# Reading a nanobody interface with ClpS

A glutamate on a loop of ClpS places a negative charge beside a group of aromatic side chains carried on helices. Together they form much of the site that this nanobody (VHH) covers. The target is the bacterial ATP-dependent Clp protease adapter protein ClpS, which delivers substrates to the ClpAP protease.

Target sequence: MSNNILRQPQLQVETEELKRLRARLLPPYRVILYDDDYNEMNYVVFVLLHCINNLSQAEAERIMLTAHLTGSAIAAVCPKETAEFYQERLLSYGLTATIEPE

Starting nanobody: DVQLVESGGGLVQAGGSLRLSCAASGFTFPAQAEYWGRQAPGKGREWVSGIIVDTDSIAYASSVKGRFTISRDNAKNTLYLQMNNLKPEDTALYYCARVVMVGGVSFTYWGQGTQVTVSS

A model of the two together, with the target as the first chain:
Amino acid sequence: MSNNILRQPQLQVETEELKRLRARLLPPYRVILYDDDYNEMNYVVFVLLHCINNLSQAEAERIMLTAHLTGSAIAAVCPKETAEFYQERLLSYGLTATIEPE
Amino acid sequence: DVQLVESGGGLVQAGGSLRLSCAASGFTFPAQAEYWGRQAPGKGREWVSGIIVDTDSIAYASSVKGRFTISRDNAKNTLYLQMNNLKPEDTALYYCARVVMVGGVSFTYWGQGTQVTVSS
Repeated sequence: MSNNILRQPQLQVETEELKRLRARLLPPYRVILYDDDYNEMNYVVFVLLHCINNLSQAEAERIMLTAHLTGSAIAAVCPKETAEFYQERLLSYGLTATIEPE
Repeated sequence: DVQLVESGGGLVQAGGSLRLSCAASGFTFPAQAEYWGRQAPGKGREWVSGIIVDTDSIAYASSVKGRFTISRDNAKNTLYLQMNNLKPEDTALYYCARVVMVGGVSFTYWGQGTQVTVSS
């Protein structure tokens, strides 16, 4: 059944294959928050909530605590341009952050 | 040259009120954020309340929400903390902090603090 291949699935598969191709070419990025000795923990939570869209209080606290206890934490996974924006915002409020492809 | 100076602390009875001020001087760059923290004897530092300057987003620690109000007077370059219904557990050295961006690098400046003592 390899030949006729999926006319419905071809239309659907080509759409899905385009999505998969874009994901390979435009991988999501991690925004990595690092521990620091300068900022109070709840200031870090305050900044996370301000800078990262759709982050809950509990998620921000977990990110901060993970960074504190282990040295770093993933604050977001998002498209590259969004990750760059988040990194710049976090840096502007005194937090240390990097981005990397997932 | 840059300086943050807190004032308004003192001794107050439980249930009372105080207003803290943090006067900023010598800064040539605008603040990104400002906040109040406190440190009680034998405890670590506790963030109390903060403002994101560009958006006026404000948050409070749960222990003070509903009792404390943070505000700024841009003309006086001064941060305030109105503290109502004070409790003995609010006894601490209160300090302000300012976060600025200089040449792509953030710096945080702290004041020396003002003592608040709440007697029962």

All structures and changes in binding described here are computed rather than measured. Residues are numbered sequentially along each chain, without an antibody numbering scheme. Each trial modifies the parent, meaning the best design so far, and is compared with it.

## Trial 1: Q32M and I51W

The binder's Gln32, in CDR1, rests against target Tyr93, while Ile51, in CDR2, only grazes target Phe46. What do Q32M and I51W do together?

Result: The pair ranks worse and is dropped. No reliable binding pose emerges, so contacts cannot explain the decline, and neither replacement can be singled out.

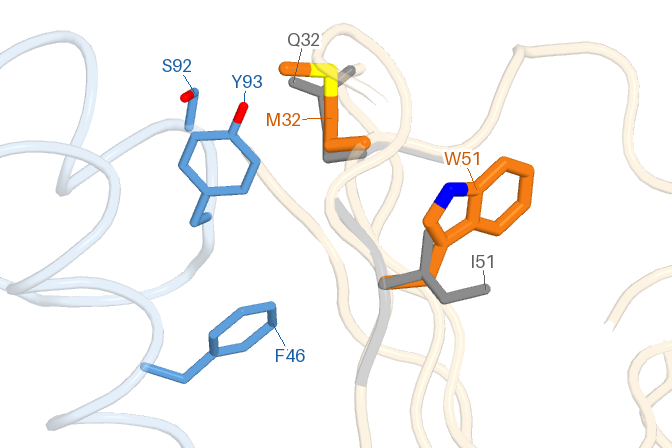
Q32M and I51W, with old side chains in gray, new ones in orange, and target Phe46, Ser92 and Tyr93 in blue. Each close-up shows one of several predicted models, with close polar atoms joined by dashes; the text counts only contacts that most of the models share.

## Trial 2: G50S

Gly50, in the binder's CDR2, lies just within reach of target Phe46. What happens when G50S gives it a small polar side chain?

Result: The replacement is computed to be unfavorable, and the parent stays. The complex cannot be modelled with confidence. Possibly there is little room here, or the backbone depends on glycine's flexibility.

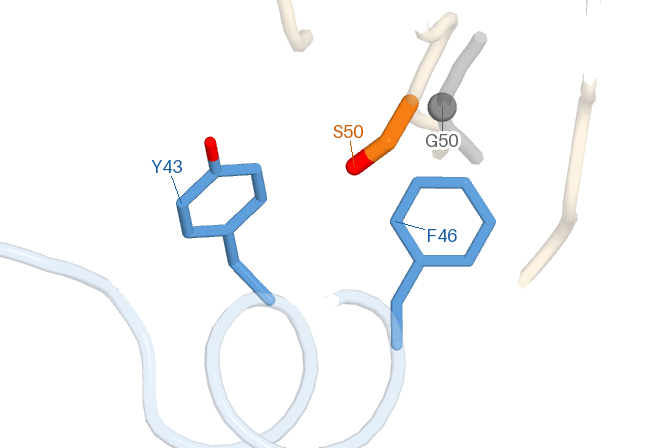
G50S beside target Tyr43 and Phe46.

## Trial 3: T108R

Thr108, in the binder's CDR3, makes no consistent contact with ClpS. How does the longer, positively charged side chain of T108R fare?

Result: Predicted affinity is much higher, and this variant becomes the parent. Arg108 forms a hydrogen bond to target Asn39, and binder Gln32 gains one to target Ser92. Arginine probably spans a gap that threonine cannot, bringing hydrogen-bond donors to a polar, acidic loop.

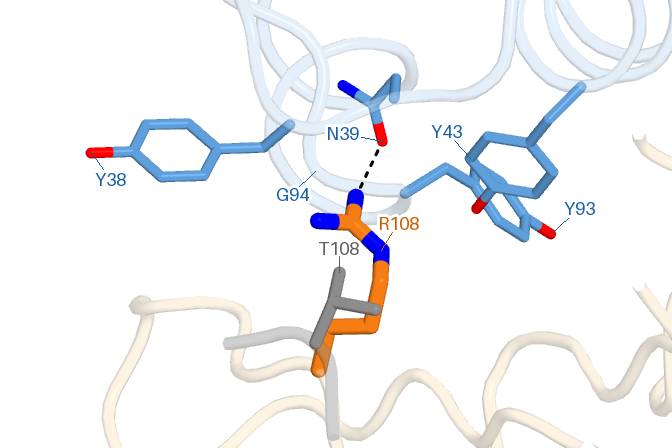
T108R with target Tyr38, Asn39, Tyr43 and Tyr93.

## Trial 4: I52W

The binder's Ile52, in CDR2, nestles among target Phe46, His50 and Tyr93. How does this aromatic patch respond to I52W?

Result: The variant ranks worse and is set aside. Tryptophan keeps those neighbors, reaches target Val47 and donates a hydrogen bond to the Phe46 backbone. Contacts elsewhere rearrange, with some gains, but the hydrogen bonds from binder Gln32 to target Ser92 and from binder Tyr35 to target Glu40 disappear. The large ring may gain local contact by displacing the rest of the interface.

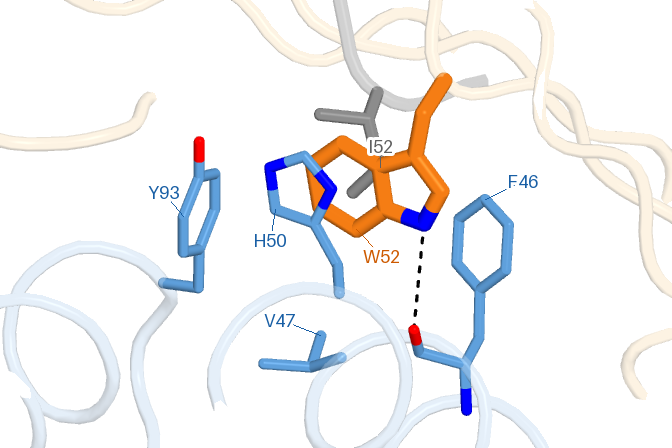
I52W among target Phe46, Val47, His50 and Tyr93.

## Trial 5: I52V and T55D

In the binder's CDR2, Ile52 contacts target Phe46, His50 and Tyr93, and Thr55 leans on the same histidine. What if I52V shortens the first while T55D makes the second acidic?

Result: The combination is predicted to be very damaging and is not kept. Val52 retains the same partners, Asp55 hardly meets His50, and binder Ser106 loses its hydrogen bond to the backbone of target Gly94. Looser packing by valine is a plausible cause, but this trial does not separate the replacements.

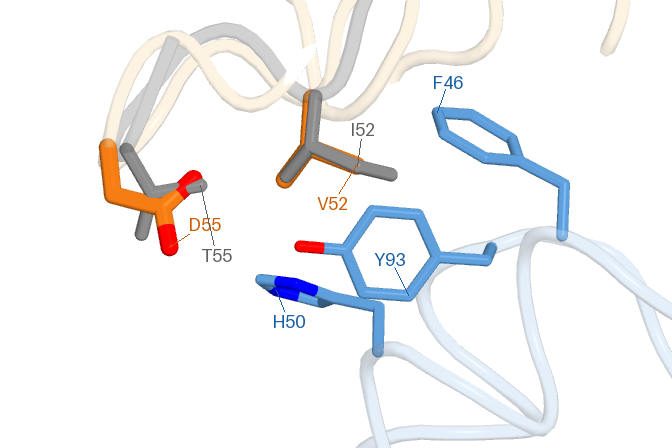
I52V and T55D near target Phe46, His50 and Tyr93.

## Trial 6: M101D

Met101, in the binder's CDR3, lies against target Ser92. What is the effect of a short acidic side chain, M101D?

Result: Predicted affinity is far lower, so methionine stays. With no dependable pose, the reason is uncertain. Aspartate gives up nonpolar surface and may be repelled by nearby target Glu88.

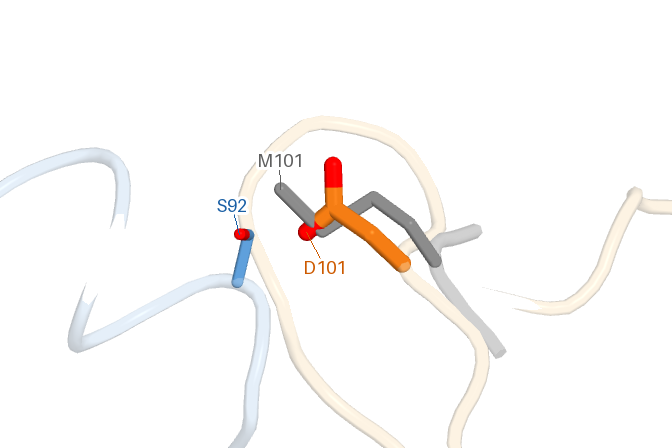
M101D next to target Ser92.

## Trial 7: Y35T

The binder's Tyr35, in CDR1, hydrogen-bonds to target Glu40 and presses against both Glu40 and Tyr43. How does Y35T, which offers a hydroxyl on a shorter side chain, compare?

Result: It ranks far worse, leaving the parent unchanged. Thr35 still meets Tyr43 but loses Glu40. Binder Ala33 also parts from target Tyr93, and binder Ser106 from target Ser92 and Gly94. The ring seems necessary to hold the hydroxyl within reach of the glutamate.

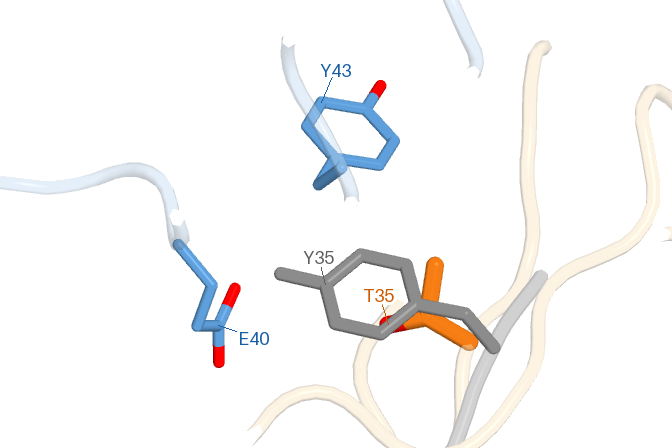
Y35T with target Glu40 and Tyr43.

## Trial 8: S106M

Ser106, in the binder's CDR3, touches target Ser92 and hydrogen-bonds to the target backbone at Leu91 and Gly94. What follows from S106M?

Result: The change is computed to be strongly unfavorable and is discarded. No trustworthy pose is found. Methionine lacks serine's hydroxyl and is probably too bulky to sit so close to the target's main chain.

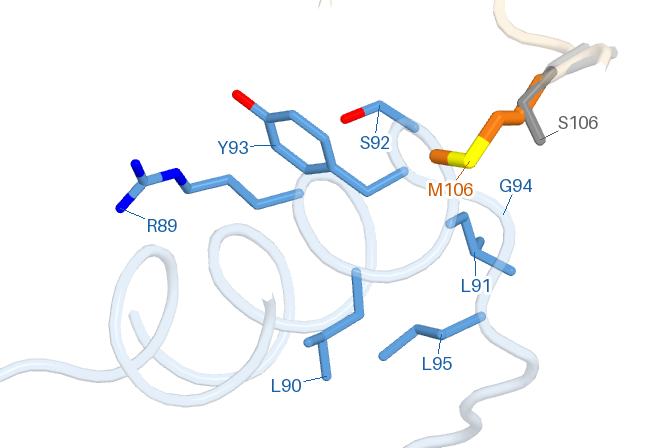
S106M overlaid on the parent's pose, with target residues Arg89 through Leu95.

## Trial 9: I51K

The binder's Ile51 has only a glancing contact with target Phe46. What does a positive charge, introduced by I51K, do here?

Result: Predicted affinity is lower, and isoleucine is retained. Lysine makes the same marginal contact, so the interface offers no explanation. Isoleucine may instead help support the nanobody's own fold beneath CDR2.

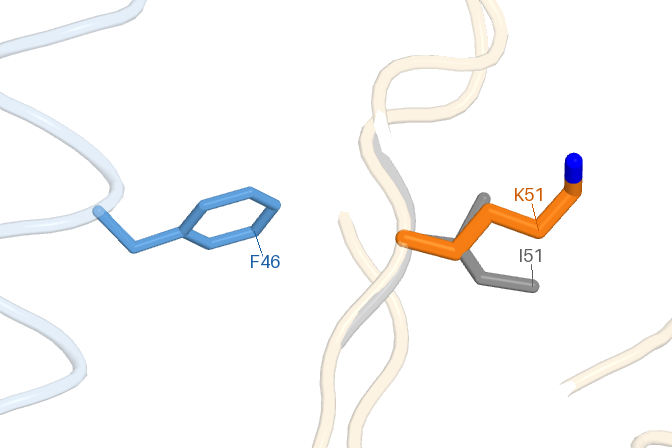
I51K near target Phe46.

## Trial 10: G50A and R108S

Binder Gly50 skims target Phe46, and binder Arg108 hydrogen-bonds to target Asn39. How does the design respond to G50A with R108S?

Result: The variant ranks far below the parent, which stays. Its pose is too uncertain to read. Serine is probably too short to reach Asn39, and alanine may crowd position 50, but their shares of the loss are unknown.

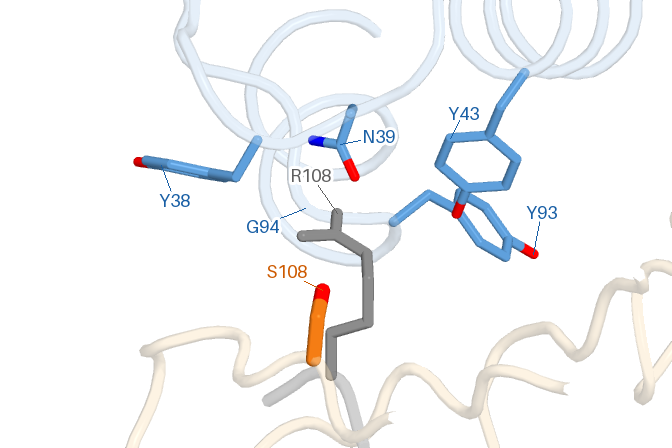
R108S with target Tyr38, Asn39, Tyr43 and Tyr93.

## Trial 11: Y35N and R108L

Binder Tyr35 contacts target Tyr43 and hydrogen-bonds to target Glu40, while binder Arg108 bonds to the adjacent Asn39. What comes of combining Y35N and R108L?

Result: The pair is predicted to be highly damaging and is left behind. Asn35 keeps only Tyr43, and Leu108 merely brushes target Tyr38. Binder Gln32, Ala33 and Arg45 lose contacts too. Releasing both Asn39 and Glu40 likely loosens the hold on this target loop.

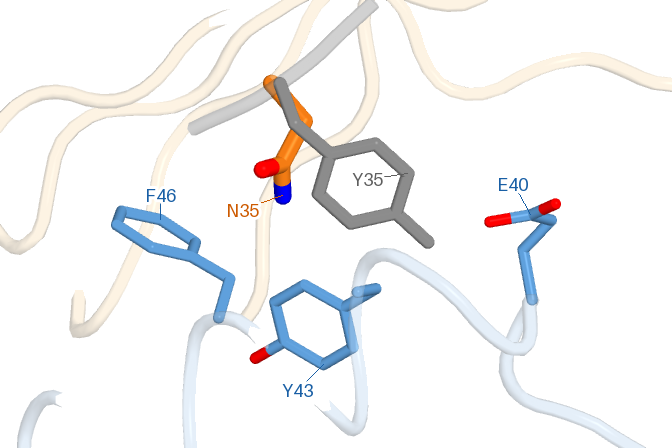
Y35N beside target Glu40, Tyr43 and Phe46.

## Trial 12: D54E

Asp54, in the binder's CDR2, sits at the fringe of target His50 and Tyr93. Does it matter if D54E carries the same charge one carbon farther out?

Result: The replacement is predicted to be advantageous and enters the parent. Glu54 lightly touches those residues and now target Arg89, while binder Thr55 eases away from His50. Attraction to the arginine may explain the gain, although the contact in this model is faint.

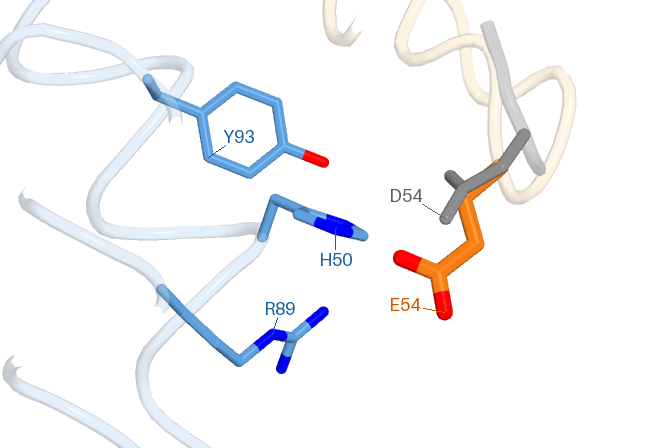
D54E with target His50, Arg89 and Tyr93.

## Trial 13: R108H

The binder's Arg108 hydrogen-bonds to target Asn39. How does R108H, another side chain able to form such bonds, perform?

Result: Predicted affinity is much lower, so arginine remains. The model settles on no clear pose. Histidine is shorter and mostly uncharged at neutral pH, which suggests that reach, charge or both matter here.

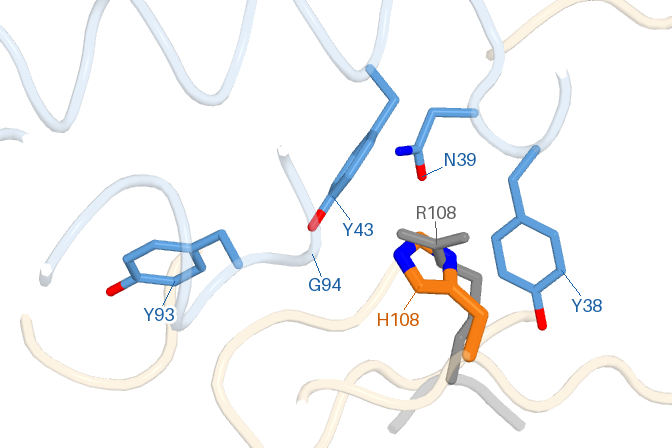
R108H near target Tyr38, Asn39, Tyr43 and Tyr93.

## Trial 14: I52L

Binder Ile52 fits against target Phe46, His50 and Tyr93. What happens when I52L preserves its size but moves its branch point?

Result: Leucine ranks far worse and is not adopted. It keeps these partners and adds target Val47, and binder Ala33 and Thr55 gain contacts. However, target Ser92 loses both its hydrogen bond with binder Gln32 and its packing with binder Ser106. The shape at position 52 seems to influence how the other loops sit.

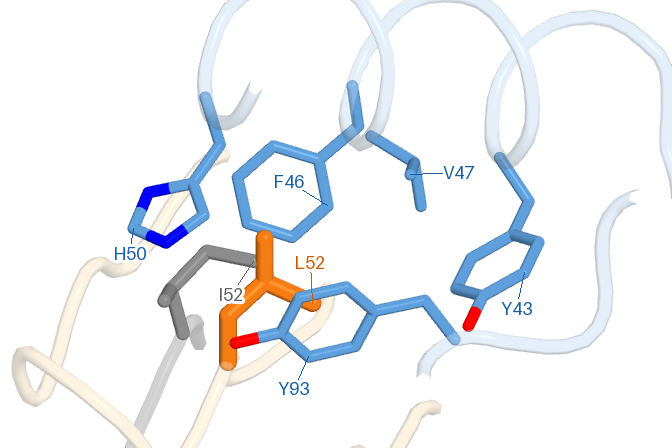
I52L among target Phe46, Val47, His50 and Tyr93.

## Trial 15: T55Y

In the current parent, binder Thr55 only just reaches target His50. What does the aromatic ring of T55Y change?

Result: The replacement is computed to be unfavorable, and the parent stands. Tyr55 approaches target His50, Arg89 and Tyr93 without settling against any of them. These weak contacts do not account for the decline.

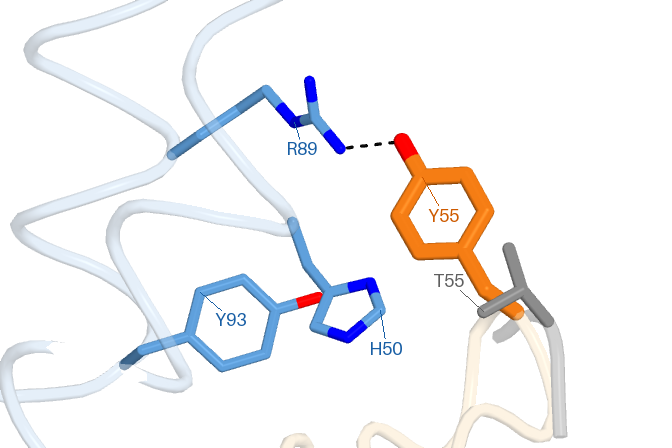
T55Y beside target His50, Arg89 and Tyr93.

## Trial 16: T55D and M101Y

Binder Thr55 grazes target His50, and binder Met101 rests on target Ser92. How do T55D and M101Y fare as a pair?

Result: The variant ranks better, and both replacements are carried forward. Tyr101 hydrogen-bonds to target Glu88 and lies against Glu88 and Ser92, although binder Ser106 no longer packs with Ser92. Asp55 remains marginal to His50. The contacts suggest that tyrosine contributes, but neither replacement is tested alone, so the gain belongs to the pair.

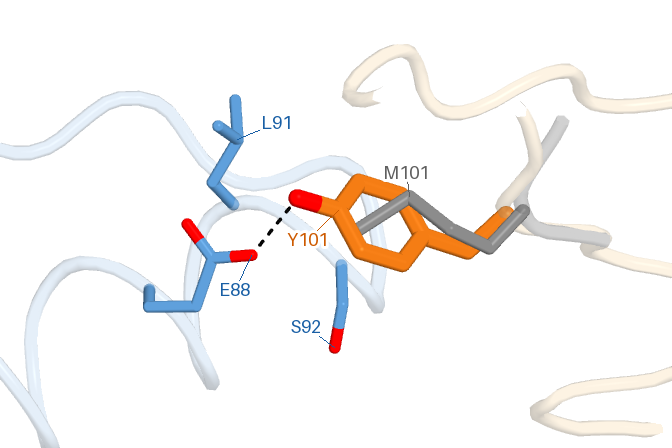
M101Y with target Glu88, Leu91 and Ser92.

## Trial 17: E54Q and R108L

Binder Glu54 now makes a hydrogen bond to target His50 and a salt bridge with target Arg89. Binder Arg108 lies against target Asn39 and hydrogen-bonds to it. What if E54Q and R108L remove both charges?

Result: Predicted affinity is lower, and the parent is kept. Gln54 has only faint contact with target His50 and Tyr93, and Leu108 scarcely reaches Asn39. The lost polar interactions probably explain the drop, though the cost cannot be divided between the sites.

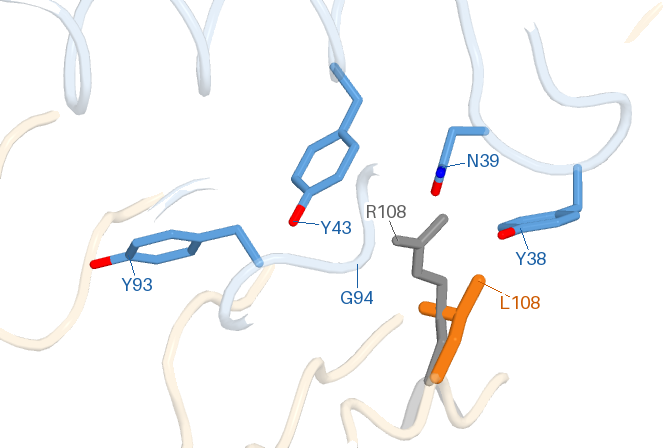
R108L near target Tyr38, Asn39, Tyr43 and Tyr93.

## The highest-ranked design

The variant from trial 16 is the best overall. It carries D54E, T55D, M101Y and T108R, ranks far better than the start, and has a confidently predicted interface.

Final sequence: DVQLVESGGGLVQAGGSLRLSCAASGFTFPAQAEYWGRQAPGKGREWVSGIIVEDDSIAYASSVKGRFTISRDNAKNTLYLQMNNLKPEDTALYYCARVVYVGGVSFRYWGQGTQVTVSS

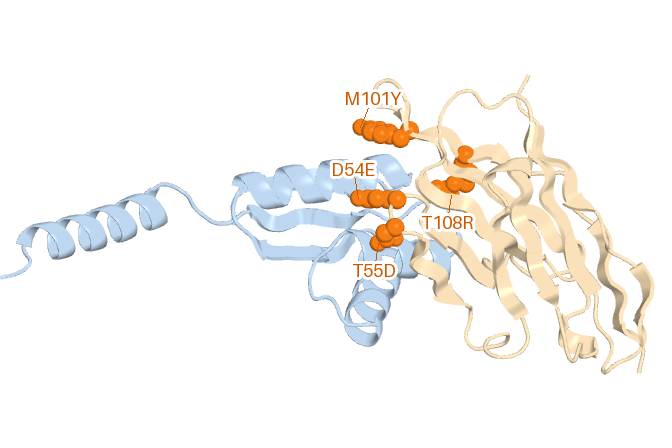
The whole final complex, with ClpS in pale blue, the nanobody in pale orange and the side chains that differ from the start as orange spheres.

## What does ClpS want from a binder?

At the target loop around Glu40, the predictions favor hydrogen-bond donors with enough reach. Binder Tyr35 and framework Tyr95 engage Glu40, framework Arg45 bonds to the backbone of target Tyr38, and binder Arg108 reaches target Asn39. Arginine at 108 gives the largest predicted gain in the series.

On the target's aromatic patch of Tyr43, Phe46, His50 and Tyr93, they favor closely fitted nonpolar side chains, notably isoleucine at binder position 52. Binder Ala33, Trp47, Ala59 and Val99 also cover this patch, although no trial varies them.

Around the target helix bearing Glu88, Arg89 and Ser92, the favored design supplies matching polar partners: Tyr101, Glu54 and Gln32, respectively. Its small Ser106 bonds to the target backbone at Gly94.

The predictions argue against shortening binder residues 35 or 108, enlarging Gly50 or Ser106, reshaping Ile52, and placing lysine at 51, tyrosine at 55 or aspartate at 101. Extra local contact does not appear to pay when it costs hydrogen bonds elsewhere in the modelled interface.